# Mutating a minibinder against a DUF6941 family protein

The target, a DUF6941 family protein from the Azotobacter group: MSRFAYSLFCDDVRHEINGKTSQIGIYQGSMYLATFPAHLPKLCIIISAVTPIENPFSELIFKAYMDVNLIFQFQLNKEQLDEAIASSPEAGDGTFRIVQTMGIVSPISFDQPCRIRLEVEADGETIECPGLRVIKAPEGMKIIG

The starting 63-residue binder: MKYISFNIMEFKVLKKEVEKGEDVVITDYYAEAKNEETGEIERYLFVFIFKKDGLSVIIEKLN

Co-folded model of the target and the binder:
């Protein structure tokens, strides 16, 4: 099995002119907040699903949960995924294809410490990827909040 | 608690802008979609970035 998923959480995403993105304020697995409830202007949730080029995705559903509560879901069906392959510039000689969603959640509020959990459903199979722990800052950490 | 649920098959494109480059095609969809939890019509920007090795989609709810 060579399909996998990975994630990145950050404060902001900027779209660059050459199809690149800038990811600003990247979290390293945990978000530390001074007090709860807490309110942020934005949280960007980036989820990437990877498959061998010879085994394209037929359906993808990207899901994010705050504990048990769904906070976004994004689906790409077979027609859309096939059109993306057809619409891409002439393919190189790569061995993997990546389908990535960048959900901009703005604003976001945390009533209490929680976990943001991520799931990717690929052709009916669930692939988990790392989430984000949202926790109270330890004593000694300087957080204005 | 307000949550956004996306289903790309249910959105209505209002405006489409395409930028074609040598190694990428970028399509901006300005769209409306029904929020299945509230029943309200919401506005979105979907930025589809078509690359040689994949697809990136940036999803932003508009005010």
């Amino acid at each position: 099995m060579s399909r996998f998923a990975y994630s990145l959480f950050c404060d902001d995403v900027r779209h660059e002119i050459n199809g690149k993105t800038s990811q600003i304020g990247i979290y390293q697995g945990s978000m530390y907040l001074a007090t709860f409830p807490a309110h942020l202007p934005k949280l960007c949730i980036i989820i990437s699903a990877v498959t061998p080029i010879e085994n394209p995705f037929s359906e993808l559903i990207f899901k994010a949960y705050m504990d048990v509560n769904l906070i976004f879901q994004f689906q790409l069906n077979k027609e859309q995924l096939d059109e993306a392959i057809a619409s891409s510039p002439e393919a190189g000689d790569g061995t993997f294809r990546i389908v990535q969603t960048m959900g901009i959640v703005s604003p976001i509020s945390f009533d209490q410490p929680c976990r943001i959990r991520l799931e990717v459903e690929a052709d009916g199979e669930t692939i988990e990827c790392p989430g984000l722990r949202v926790i109270k800052a330890p004593e000694g950490m300087k957080i204005i909040g | 608690m307000k949550y956004i649920s996306f289903n790309i098959m249910e959105f209505k494109v209002l405006k489409k802008e395409v930028e074609k480059g040598e190694d990428v095609v970028i399509t901006d969809y300005y769209a409306e979609a029904k929020n299945e939890e509230t029943g309200e019509i919401e506005r979105y920007l979907f930025v589809f970035i078509f690359k040689k090795d994949g697809l990136s989609v940036i999803i932003e709810k508009l005010n």

The binder's fourth strand pairs with the target strand running from Ile98 to Ile104, while its N-terminal loop follows target Ile71 to Phe74. Its third strand lies across target Phe74, Leu76 and the helical residues Ala84 and Ser87.

All structures and outcomes here come from computation, not measurement. Each variant is compared with the template, the best design so far, and residues are the binder's unless assigned to the target.

## 1. Position 50

Mutating phenylalanine 50 to isoleucine probably makes a better binder. This third-strand residue keeps its contacts with target Ala84 and Ser87 and adds target Ser88, so isoleucine may fit the helix end better than the ring does. The variant becomes the template.

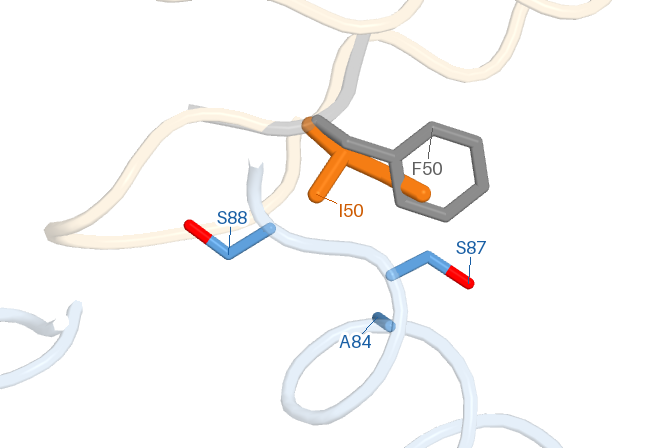
Phenylalanine 50 (gray) to isoleucine (orange), with target Ala84, Ser87 and Ser88 in blue. The close-ups each come from a single predicted structure, whose polar contacts are dashed; the text follows the consensus of the predictions, so the two can differ.

## 2. Positions 6, 54, 57 and 59

Changing phenylalanine 6 to glutamine, glycine 54 to aspartate, valine 57 to threonine and isoleucine 59 to tryptophan gives a predicted affinity loss. The fourth strand stays paired, and Trp59 even adds a hydrogen bond to target Thr101. Position 6, however, loses its backbone bond to target Gln75, suggesting a loosened N-terminal loop.

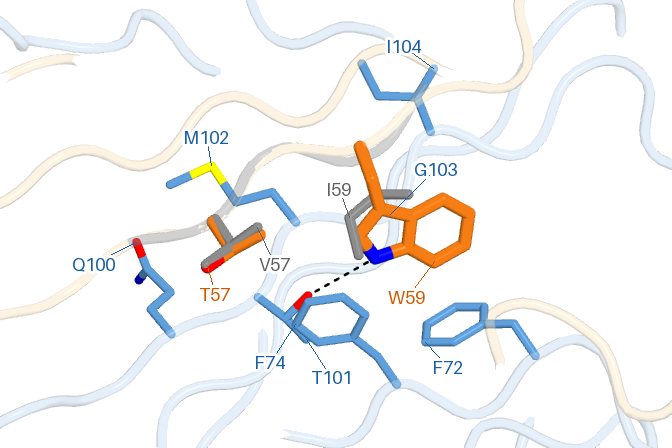
Isoleucine 59 to tryptophan and valine 57 to threonine, with target Phe72, Phe74 and Thr101.

## 3. Position 60

Mutating glutamate 60 to isoleucine is estimated to leave binding about the same. Contact with target Ile104 fades despite the more hydrophobic side chain, and the N-terminal loop trades some contacts for others. The template stays.

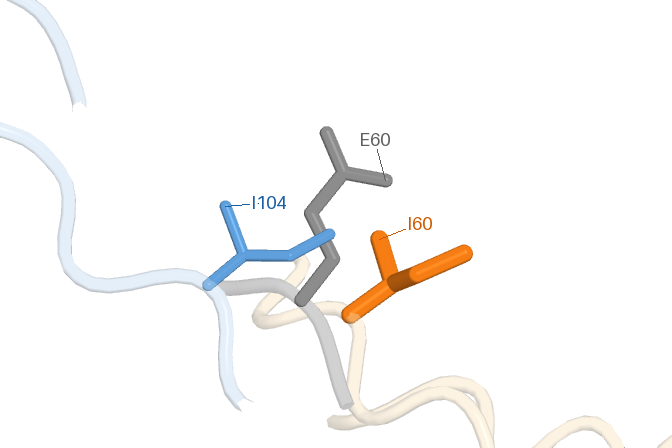
Glutamate 60 to isoleucine, with target Ile104.

## 4. Positions 4, 8, 56 and 59

Carrying isoleucine 4 to asparagine, isoleucine 8 to leucine, serine 56 to threonine and isoleucine 59 to valine, the binder is predicted to bind more strongly than the template. Thr56 keeps the hydrogen bond to target Gln100 and now also rests against target Gln100 and Met102, plausibly through its extra methyl. Val59 still reaches target Phe72 and Phe74, Asn4 shifts its packing from target Phe72 to Ile71, and Leu8 remains peripheral. The mutations share the credit, and all are carried forward.

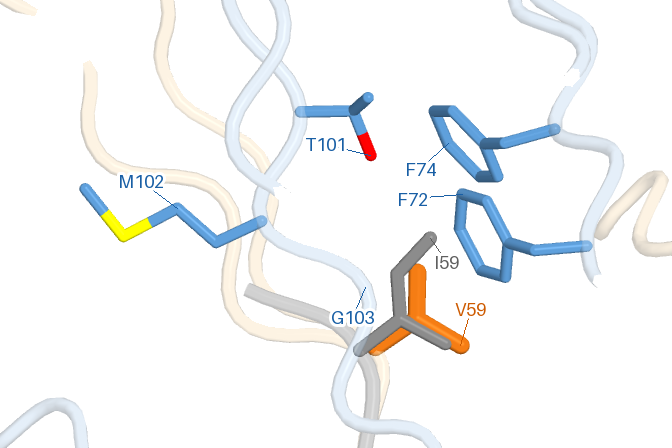
Isoleucine 59 to valine, with target Phe72, Phe74 and Met102.

## 5. Positions 7, 49, 50 and 58

Mutating asparagine 7 to lysine, isoleucines 49 and 50 to valine and isoleucine 58 to alanine probably makes a far worse binder. Lys7 gains contact with target Gln75, but Val49 loses target His15, Val50 loses target Ser87, and Ala58 only grazes target Met102. Trimming these side chains together likely leaves the interface underpacked.

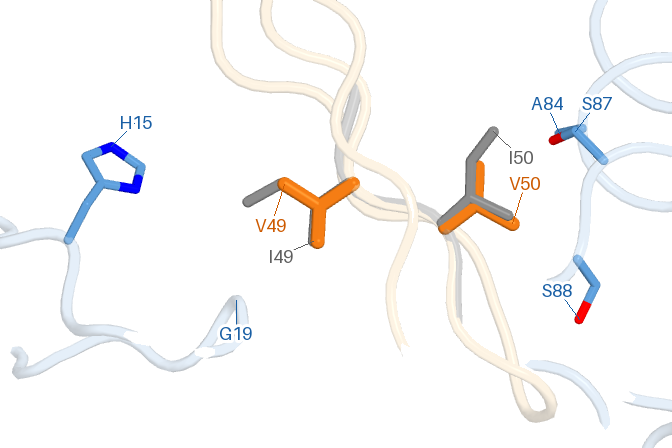
Isoleucines 49 and 50 to valine, with target His15, Gly19, Ala84 and Ser87.

## 6. Position 5

Changing serine 5 to asparagine lowers predicted affinity. Either loop residue hydrogen-bonds to target Gln73. Next door, Asn4 leaves target Ile71 and Phe6 gains target Gln73, so the contacts offer no clear explanation.

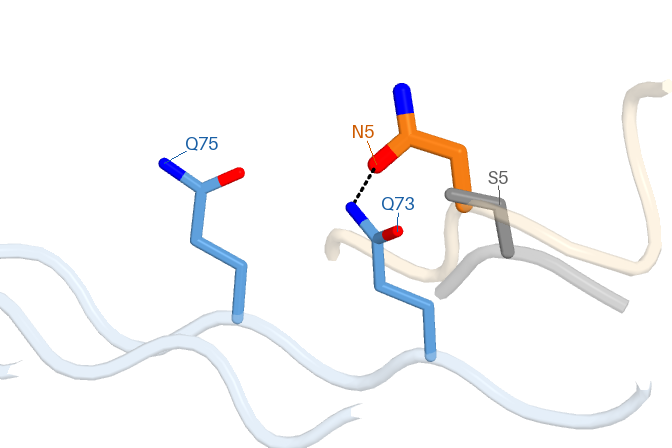
Serine 5 to asparagine, with target Gln73 and Gln75.

## 7. Positions 23, 46, 47 and 48

Mutating aspartate 23 to valine, phenylalanine 46 to tryptophan, valine 47 to tyrosine and phenylalanine 48 to tyrosine is estimated to diminish binding sharply. The complex cannot be modelled reliably. In the template, Asp23 hydrogen-bonds to target Asn18 and the phenylalanines meet target Phe74 and Leu76, where larger, more polar rings may not fit.

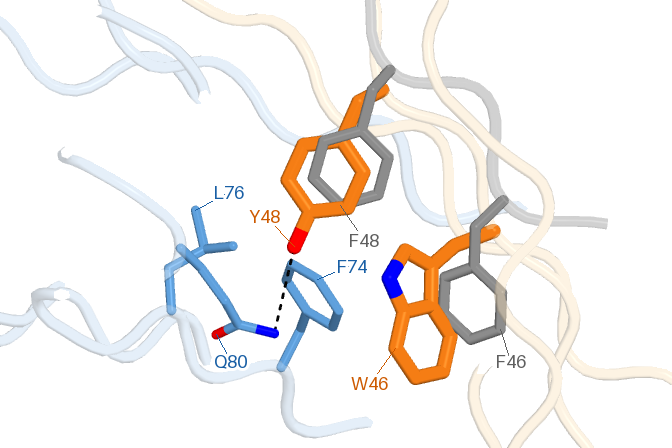
Phenylalanine 48 to tyrosine and phenylalanine 46 to tryptophan, with target Phe74, Leu76 and Gln80.

## 8. Position 51

With lysine 51 to arginine, the predicted interaction roughly matches the template's. Packing against target Gly19 gives way to hydrogen bonds with the backbone of target Asn18 and Gly19. Asp23 loses its own bond to target Asn18, perhaps cancelling the gain. The template is unchanged.

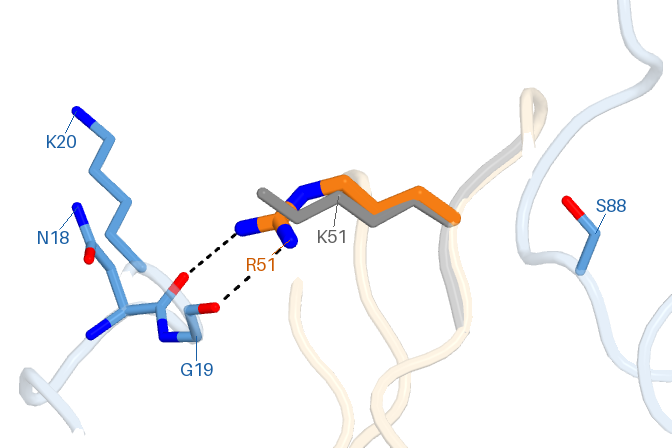
Lysine 51 to arginine, with target Asn18 and Gly19.

## 9. Positions 20, 53, 55 and 57

Mutating lysine 20 to arginine, aspartate 53 to asparagine, leucine 55 to isoleucine and valine 57 to isoleucine probably makes a worse binder. Asn53 replaces a like-charge approach to target Asp93 with hydrogen bonding, the strands stay paired, and position 20 still makes no lasting contact. The cost may lie with Asn4, which lets go of target Ile71 and Gln73.

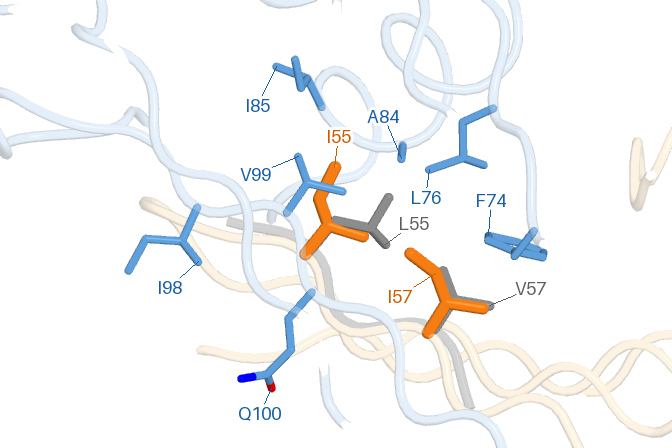
Leucine 55 and valine 57 to isoleucine, with target Phe74, Ala84, Ile98 and Gln100.

## 10. Position 9

Changing methionine 9 to aspartate brings a predicted loss of affinity. Methionine only brushes target Asn77 and Gln80, whereas aspartate sits near target Glu79. Repulsion may unsettle the loop in this template, since Asn4 and Phe6 both lose contacts.

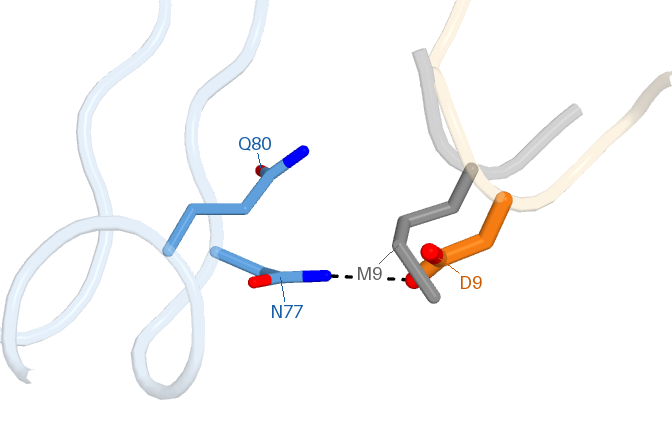
Methionine 9 to aspartate, with target Asn77 and Gln80.

## 11. Positions 5, 45, 55 and 59

Mutating serine 5 to isoleucine, leucine 45 to phenylalanine, leucine 55 to arginine and valine 59 to isoleucine is computed to weaken binding greatly. No trustworthy placement emerges. One suspect is Arg55, which puts a long, charged side chain where leucine meets target Ala84.

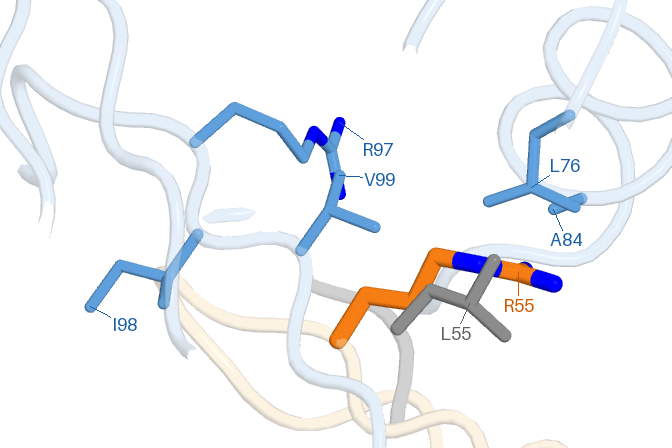
Leucine 55 to arginine, with target Ala84, Arg97 and Val99.

## 12. Positions 3, 5, 9 and 51

Carrying tyrosine 3 to aspartate, serine 5 to glutamate, methionine 9 to aspartate and lysine 51 to arginine, the binder is predicted to hold the target more tightly. Asp3, like the tyrosine, has no stable partner. Glu5 trades a hydrogen bond for packing against target Leu70 and Gln73, Asp9 hydrogen-bonds to target Asn77 and Gln80, and Arg51 bonds to the backbone of target Asn18.

Alone, Asp9 was unfavorable and Arg51 neutral, so context seems to matter, perhaps through how the loop sits. All four enter the template.

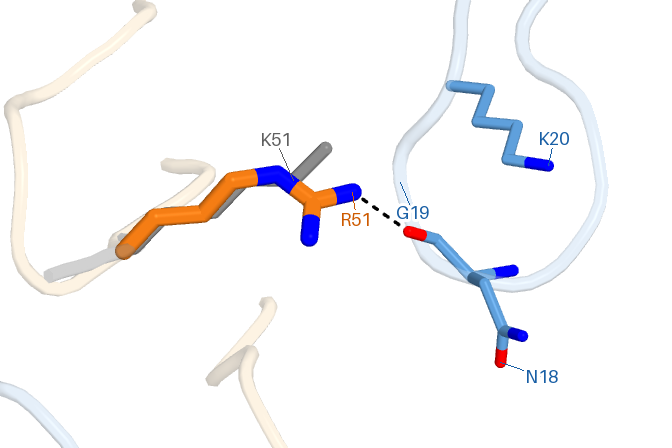
Lysine 51 to arginine, with target Asn18, Gly19 and Lys20.

## 13. Positions 5, 50, 55 and 56

Mutating glutamate 5 to isoleucine, isoleucine 50 to phenylalanine, leucine 55 to arginine and threonine 56 to leucine probably makes a much poorer binder. Arg55 gives up target Ala84 and Val99 and approaches the like charge of target Arg97. Leu56 loses the hydrogen bond to target Gln100, and Phe50 reverses the first improvement. Each could contribute.

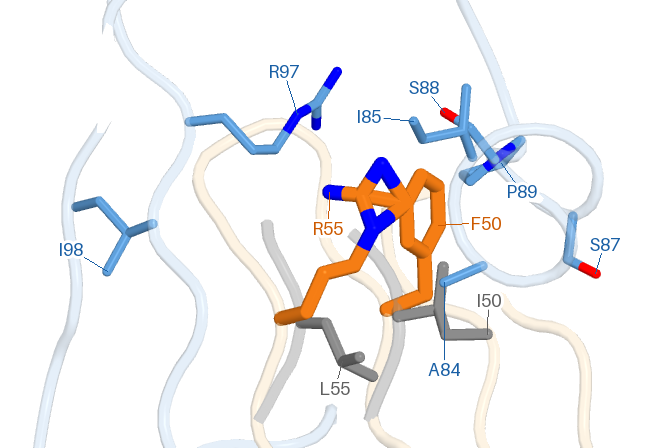
Leucine 55 to arginine and isoleucine 50 to phenylalanine, with target Ala84, Ser88 and Arg97.

## 14. Positions 7, 8, 50 and 51

Changing asparagine 7 to histidine, leucine 8 to arginine, isoleucine 50 to methionine and arginine 51 to serine gives a large predicted affinity loss. Positions 7 and 51 lose their hydrogen bonds to target Gln80 and Asn18, respectively. Met50 misses target Ser87, and Arg8 finds no lasting partner to compensate.

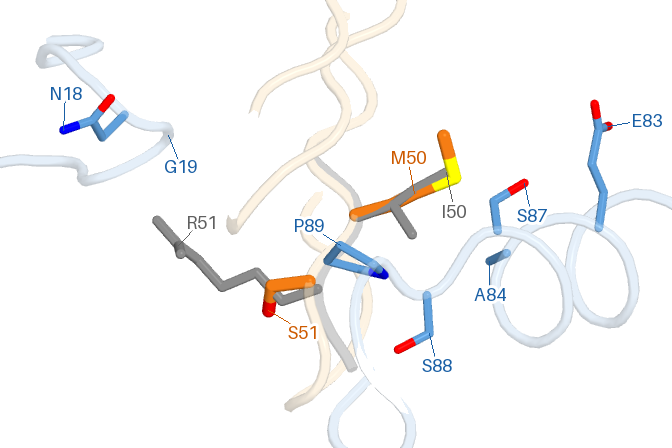
Isoleucine 50 to methionine and arginine 51 to serine, with target Asn18, Ala84 and Ser88.

## 15. Positions 8, 46, 51 and 58

Mutating leucine 8 to methionine, phenylalanine 46 to leucine, arginine 51 to serine and isoleucine 58 to glutamine is estimated to reduce binding severely. Met8 reaches target Phe74 and Gln58 hydrogen-bonds to target His15. These gains seem outweighed along the third strand, where Leu46 loses target Phe74, Phe48 loses target Leu76 and Ser51 loses target Asn18.

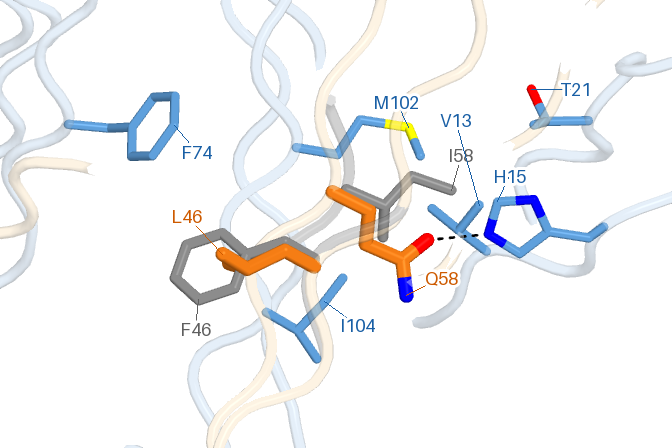
Isoleucine 58 to glutamine and phenylalanine 46 to leucine, with target His15, Phe74 and Met102.

## 16. Position 6

With phenylalanine 6 to tyrosine, the modelled interaction is weaker than the template's. The ring still meets target Phe72 and Phe74 and its backbone bonds persist, so the contacts do not explain the loss. A hydroxyl may be costly in this hydrophobic spot.

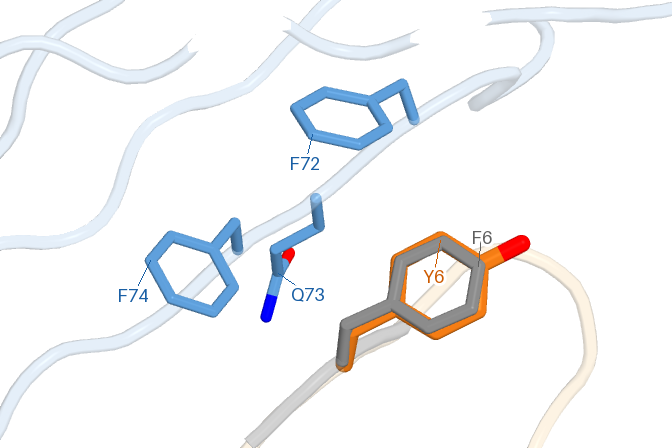
Phenylalanine 6 to tyrosine, with target Phe72, Gln73 and Phe74.

## 17. Positions 22, 47, 55 and 60

Mutating glutamate 22 to asparagine, valine 47 to alanine, leucine 55 to threonine and glutamate 60 to arginine probably makes a far weaker binder. Its position on the target is too uncertain to read contacts. Small, polar threonine may be a poor substitute for leucine against target Ala84 and Val99.

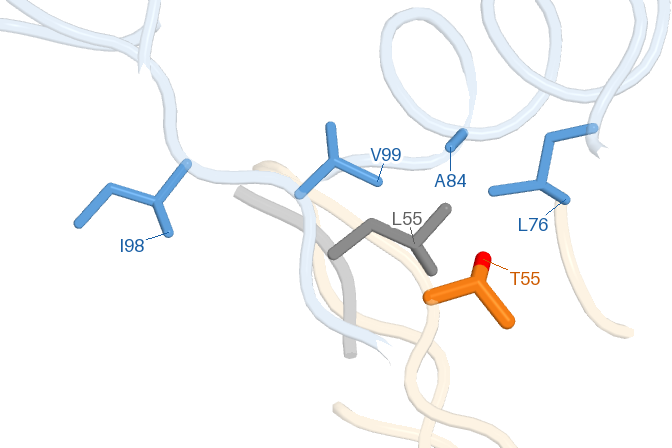
Leucine 55 to threonine, laid onto the template's pose, with target Ala84 and Val99.

## 18. Positions 8, 23, 49 and 52

Changing leucine 8 to phenylalanine, aspartate 23 to asparagine, isoleucine 49 to valine and lysine 52 to glutamate reduces predicted affinity. Contacts at the first three positions change little. The charge reversal is the likeliest cause, as it removes a salt bridge to target Asp93 and puts a carboxylate beside that acidic loop.

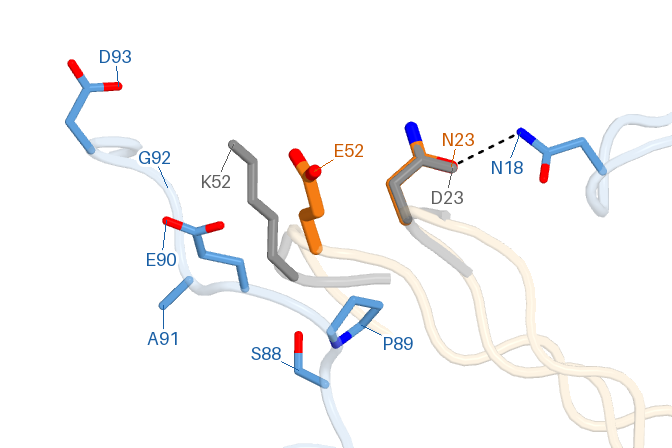
Lysine 52 to glutamate and aspartate 23 to asparagine, with target Pro89, Glu90 and Asp93.

## What this target wants

The best design is variant 12, predicted to bind far better than the start: MKDNEFNLDEFKVLKKEVEKGEDVVITDYYAEAKNEETGEIERYLFVFIIRKDGLTVIVEKLN

It combines the mutations of variants 1, 4 and 12, and its interface is modelled with confidence.

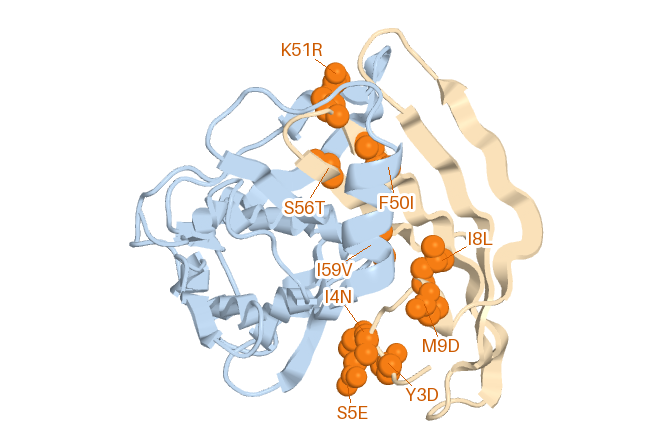
The final complex, with the target pale blue, the binder pale orange and side chains that differ from the start as orange spheres.

The predictions favor a strand paired with target Ile98 to Ile104 and surrounded by hydrophobic packing. Phe6, Phe46, Phe48, Val57 and Val59 cover the patch formed by target Phe72, Phe74 and Leu76. Aliphatic Ile50 and Leu55 meet the target helix, and Ile58 lies against target Met102 and Ile104.

Around this core they favor polar partners: Thr56 for target Gln100, Asn7 and Asp9 for target Gln80, Arg51 for the backbone of target Asn18, and a positive charge at 52 for target Asp93. Asp9 is favored only alongside its companion mutations.

They disfavor tyrosine at 6 and asparagine at 5. On the less direct evidence of grouped mutations, they also argue against replacing Leu55 or Phe46, trimming positions 49, 50 and 58 together, and putting serine at 51 or an acid at 52.